The target is a CENP-V/GFA domain-containing protein from Nocardia. Its binding site is built largely from loops, with aromatic side chains set among polar and charged ones.

Target sequence: MNGGCLCGNIRFSASGEPDFPHLCSCAHCQRLSGAPVMSWVSFPEEGFVWTGPGGEPTWFETFPQICRGFCAKCGSSVASKGDETGLIGVTITALDDHAGLVPVKQSFAHNAVPWLAPLG

Starting minibinder, 93 residues: SRAEENRRRNERLAEEAKAALAGASPEERAEAVERLVRALSRKLGIREEEDRDYLRDLLIDLYDAATGGGNPQAIRNALSMLIMLFKYVDKKN

The two are predicted to dock like this:
């Protein structure tokens, strides 16, 4: 599967199986995106490659051992990774084709804004 | 032996995870969460209350996902994350 940021500076290719498509309404996801929820799916780091002219996204450590990746050119939040997980997360909507990646859960639903009902 | 001691420590940590995940009273769950918050905060160097609050919310979310009886992918993910966090706390022993 292929995807990237809004401007094309950050691109990626993932050959492994997608795992755990979900929504997240944690405080960090809300602040980083400006949206009430972000959408995520994970891929094995094996077979995941940054393919764009900008190389890897800019990484910001939001919490010890957890980094969020964004495009420094256009601001798109595109990735998340944790130390020792062996997985890399991407935003579902960063994928060129995400029609089959239906979120199965909303993480941090207890932290969701009161004006948008969380996923089930 | 060292292997025996490591096995016993891992068994104790697994029992704490089970208590945090299944059948515990709301008070017992809250106590388990707070013990993990303190241990992880110390290991990770987290000093700010806002960062401890985020950690607490994370643990509550993992616990709810693991015990909620919902989607199997969500349950597996939450259990794996909780086990990883308990092992991380234990690494310095």

Every structure and binding outcome here is computed, and nothing has been measured.

At the start, binder helix 3 lies against target Phe63 and Phe108, while helix 4 meets target Asp19, Phe20 and Gln65. Each mutant is built on, and compared with, the incumbent, meaning the best design so far.

## Leucine at 61

Leucine in place of binder Asp61 is expected to reduce affinity sharply. The helix 3 aspartate touches target Ser107 and Phe108 and hydrogen-bonds to the Phe108 backbone. Leucine gives no reliable docking arrangement, perhaps because a hydrocarbon suits this polar spot poorly.

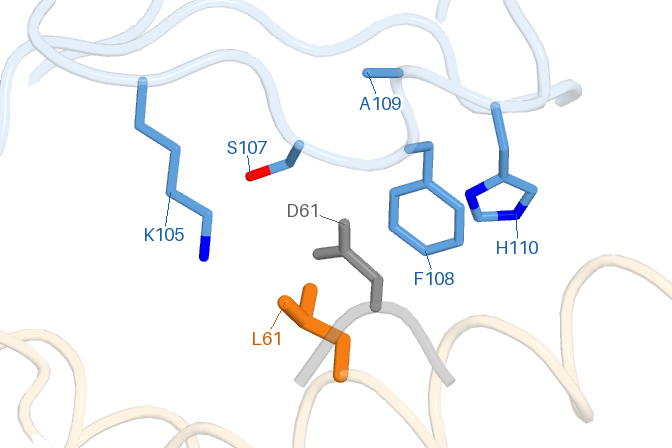
Leucine (orange) in place of binder Asp61 (gray), with target residues including Ser107 and Phe108 in blue. Dashes in these pictures mark polar contacts in a single prediction; the text goes by what most predictions agree on, which may be fewer bonds.

## Glutamine at 61

Glutamine in place of binder Asp61 ranks far worse. The binder can no longer be placed with confidence. Glutamine can form hydrogen bonds, so polarity alone seems insufficient beside target Phe108, and its extra length may matter.

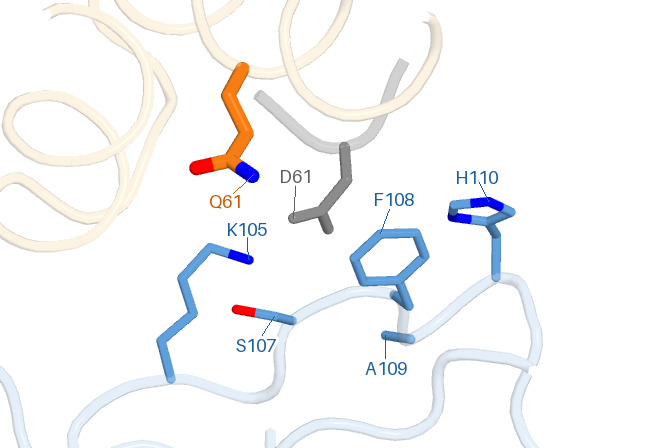
Glutamine in place of Asp61, overlaid on the earlier pose beside target Ser107 and Phe108.

## Arginine at 61

Arginine in place of binder Asp61 brings a large predicted loss. Its binding mode is uncertain, but a long cation plausibly fits badly where aspartate meets the loop carrying target Lys105 and Phe108.

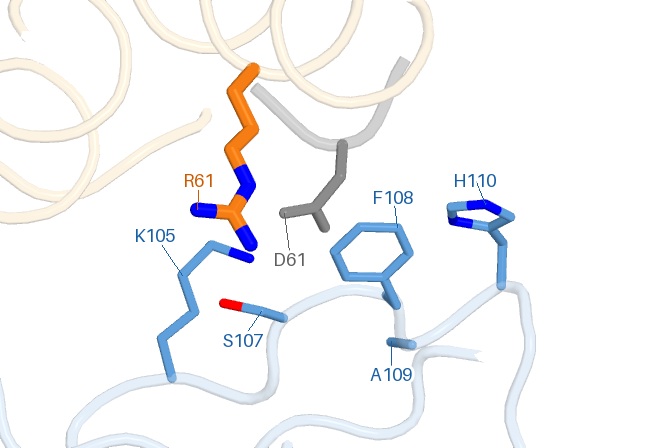
Arginine in place of Asp61, overlaid on the earlier pose near target Lys105 and Phe108.

## Tyrosine at 77

With tyrosine in place of binder Asn77, the mutant is predicted to bind more tightly and becomes the incumbent. Both side chains rest against target Phe20 from helix 4, but the aromatic ring probably offers it a broader nonpolar surface.

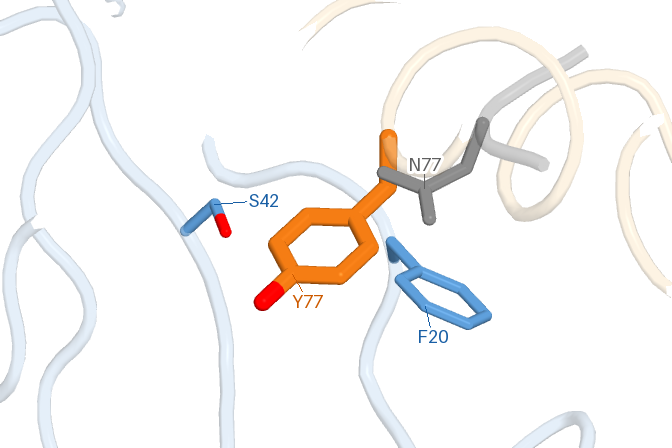
Tyrosine in place of Asn77, with target Phe20 and Ser42.

## Asparagine at 61

Asparagine in place of binder Asp61 ranks about level and is not kept. In the incumbent, Asp61 also forms a salt bridge with target Lys105. Asparagine only grazes that lysine and loses the Ser107 and Phe108 contacts, so the backbone hydrogen bond appears dispensable. New contacts, including a hydrogen bond from binder Asp51 to target His28, may compensate.

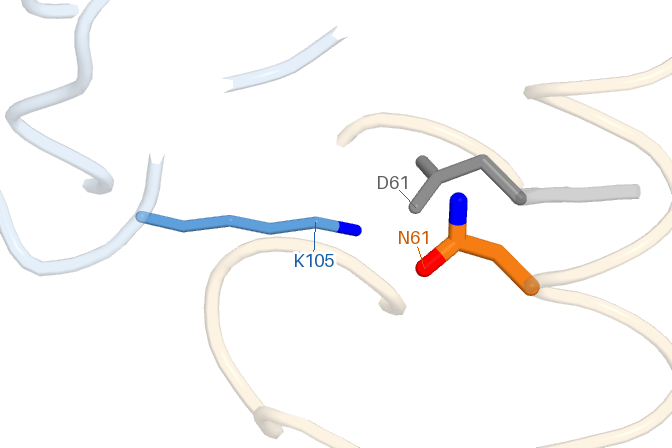
Asparagine in place of Asp61 near target Lys105, with the old binder overlaid on the new pose.

## Lysine at 61

Lysine in place of binder Asp61 underperforms badly in silico. No trustworthy complex emerges, though the charge reversal would presumably turn attraction to target Lys105 into repulsion.

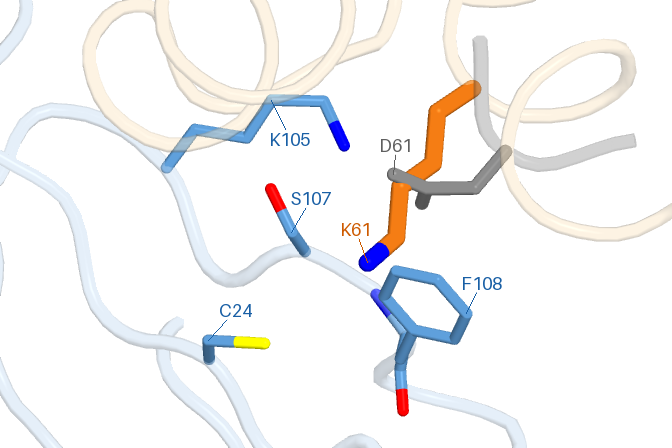
Lysine in place of Asp61, overlaid on the earlier pose near target Lys105 and Phe108.

## Lysine at 57

Lysine in place of binder Asp57 is expected to reduce affinity. This helix 3 position still touches target Phe108 and His110, but its hydrogen bond moves from His110 to Asn111. A short acid may be the better partner for the histidine.

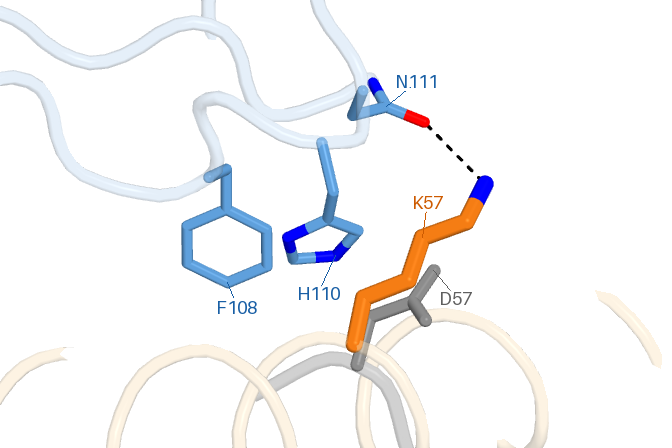
Lysine in place of Asp57, with target Phe108, His110 and Asn111.

## Phenylalanine at 85

Phenylalanine in place of binder Leu85 is a predicted gain and joins Tyr77 in the incumbent. From helix 4, leucine merely brushes target Gln65, whereas the ring reaches Phe63 and Pro64. Binder Tyr54 and Tyr88 also gain contacts on that nonpolar patch, and fuller coverage likely outweighs Tyr54 leaving target Cys26 and His28.

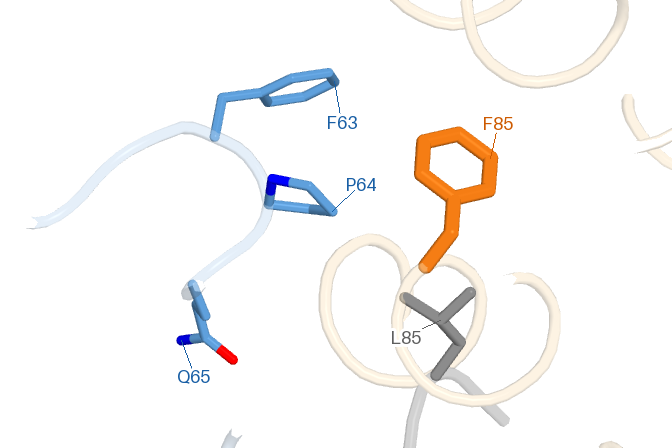
Phenylalanine in place of Leu85, with target Phe63, Pro64 and Gln65.

## Methionine at 51, asparagine at 84

Methionine in place of binder Asp51, with asparagine in place of Met84, ranks far worse. Position 51 on helix 3 still contacts target Phe63. On helix 4, position 84 trades target Ile66 and Gly82 for Thr85 and a hydrogen bond to the Glu84 backbone, and the whole binder shifts. Lost hydrophobic packing is a plausible cause, but neither mutation is tested alone.

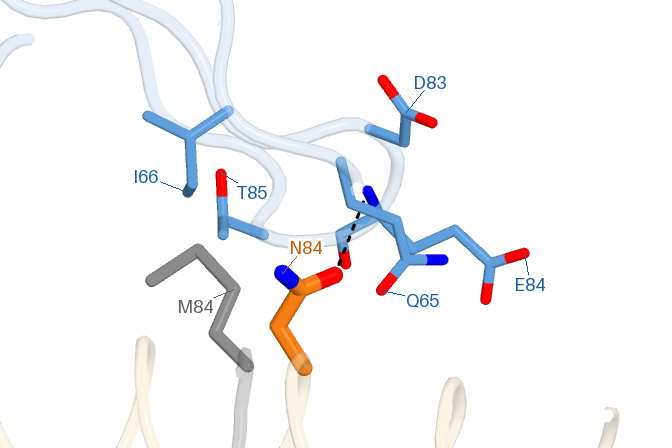
Asparagine in place of Met84 near target Ile66, Glu84 and Thr85, with the old binder overlaid on the new pose.

## Leucine at 84

Leucine in place of binder Met84 leaves predicted affinity essentially unchanged, so methionine stays. Leucine keeps target Gly82 and exchanges Ile66 for Gln65, Asp83 and Thr85, apparently an even trade between similarly sized hydrophobic residues.

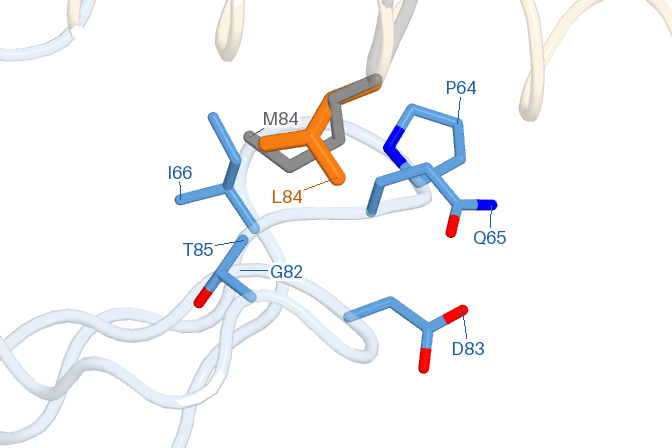
Leucine in place of Met84, with target Gln65, Ile66, Gly82 and Thr85.

## Serine at 57, leucine at 88

With serine in place of binder Asp57 and leucine in place of Tyr88, the mutant is predicted to bind much more weakly. Serine hydrogen-bonds to target His110 and Asn111 but gives up Phe108. Leu88, on helix 4, keeps target Pro64 but loses Phe63. Either lost aromatic contact could contribute, and the added hydrogen bonding does not rescue the pair.

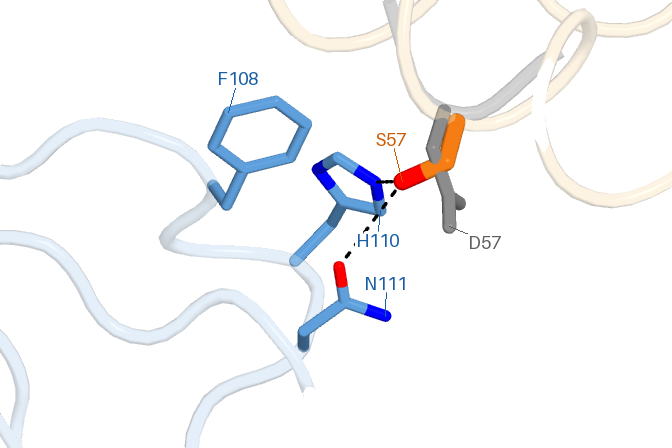
Serine in place of Asp57, with target Phe108, His110 and Asn111.

## Tyrosine at 64, arginine at 73

Tyrosine in place of binder Asp64 and arginine in place of Gln73 together produce a steep predicted loss. Position 64 on helix 3 stays peripheral. On helix 4, Arg73 lacks glutamine's hydrogen bond to the target Phe20 backbone and pairs with target Asp19, while binder Arg76 loses that salt bridge. The arginines may compete, though the two mutations' effects cannot be separated.

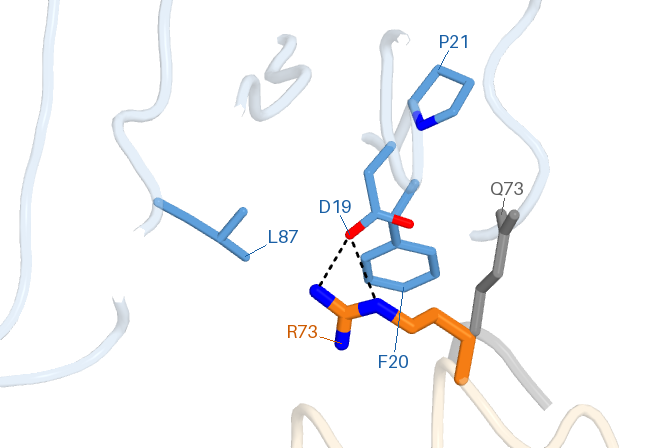
Arginine in place of Gln73, with target Asp19 and Phe20.

## Tyrosine at 61

Tyrosine in place of binder Asp61 underperforms in silico. It still lies against target Ser107 and Phe108, but hydrogen-bonds to Ser107 instead of the Phe108 backbone. Contacts also rearrange elsewhere, with binder Ala74 leaving target Lys105, suggesting that the ring is accommodated at a cost.

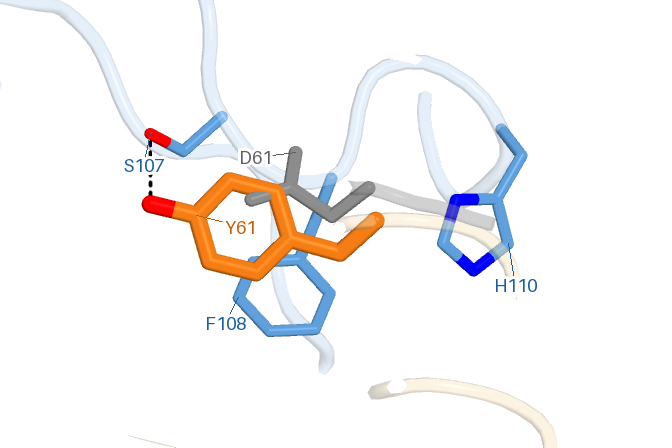
Tyrosine in place of Asp61, with target Ser107, Phe108 and His110.

## Methionine at 80, leucine at 84

Methionine in place of binder Ser80, with leucine in place of Met84, is expected to enhance affinity, and both are carried forward. On helix 4, serine has no consistent partner, whereas Met80 reaches target Thr85. Leu84 retains target Ile66 and Gly82 and adds Asp83 and Thr85, while binder Lys87 gains a hydrogen bond to the Asp83 backbone. Since Leu84 alone is neutral, the gain probably comes from Met80 or the pairing.

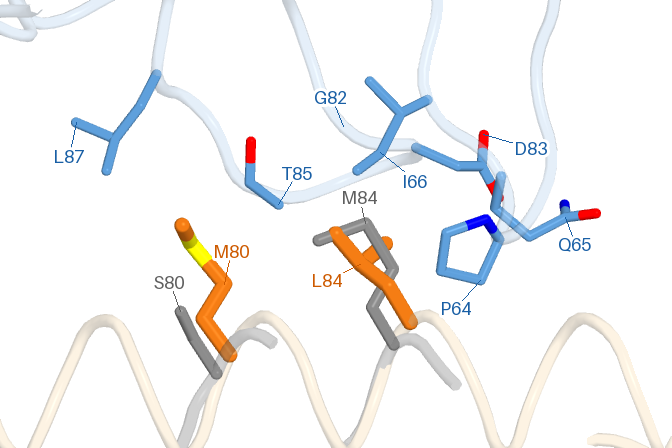
Methionine in place of Ser80 and leucine in place of Met84, with target Ile66, Gly82, Asp83 and Thr85.

## Valine at 60, methionine at 85

Valine in place of binder Ile60, plus methionine in place of Phe85, ranks much worse. Position 60 on helix 3 loses target His110, position 85 loses target Pro64, and the binder moves. Both original side chains may help seat it, but their shares of the loss are unknown.

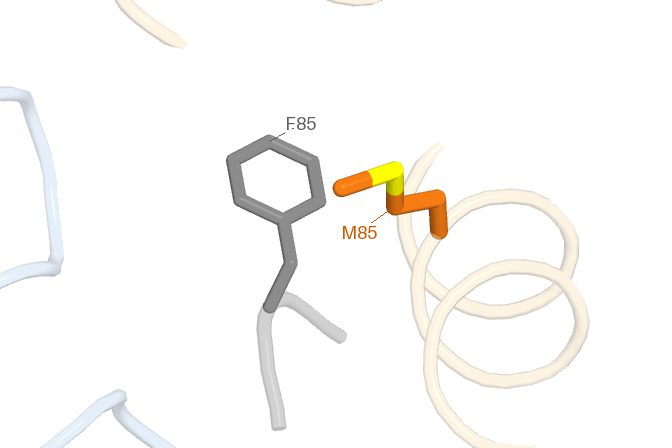
Methionine in place of Phe85, with the old binder overlaid on the new pose and no target residue near enough to draw.

## Alanine at 81

Alanine in place of binder Met81 makes little difference in silico and is not adopted. This helix 4 position loses target Ile66 and only skims Pro64. New packing of binder Tyr54 with target His28, and of Met80 with target Leu87, may offset that.

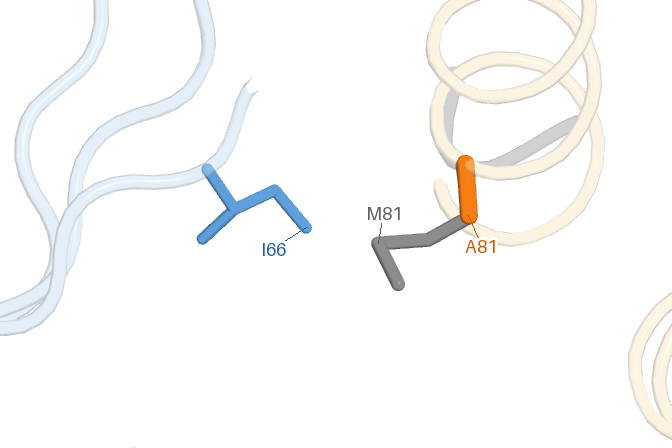
Alanine in place of Met81, with target Ile66.

## What the target wants

The best design carries Tyr77, Met80, Leu84 and Phe85. It ranks far better than the start, with a confidently predicted interface.

Final sequence: SRAEENRRRNERLAEEAKAALAGASPEERAEAVERLVRALSRKLGIREEEDRDYLRDLLIDLYDAATGGGNPQAIRYALMMLILFFKYVDKKN

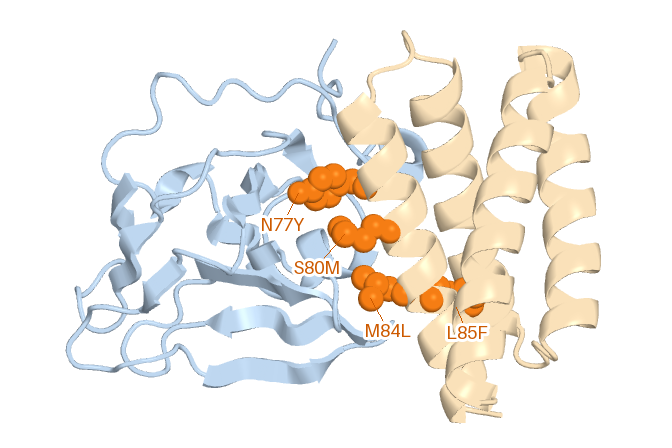
The final complex, with the target pale blue, the binder pale orange and side chains that differ from the start as orange spheres.

On binder helix 4, the predictions favor substantial aromatic or hydrophobic side chains: Tyr77 against target Phe20, Phe85 against Pro64, and Met80 with Leu84 around Thr85. Binder Tyr54 and Tyr88 help cover target Phe63 and Pro64, while Gln73 and Arg76 supply polar partners for target Asp19. Position 84 accepts methionine or leucine, and 81 tolerates alanine.

On helix 3, they favor short polar residues: aspartate at 57 beside target His110, and aspartate at 61 near target Lys105 and Phe108, with asparagine the only tested equal at 61.

They argue against lysine at 57 and against longer, positive or purely hydrophobic residues at 61. More tentatively, since the evidence comes from paired mutations, they also disfavor a polar residue at 84, arginine at 73, a smaller side chain at 60, and removing the rings at 85 or 88.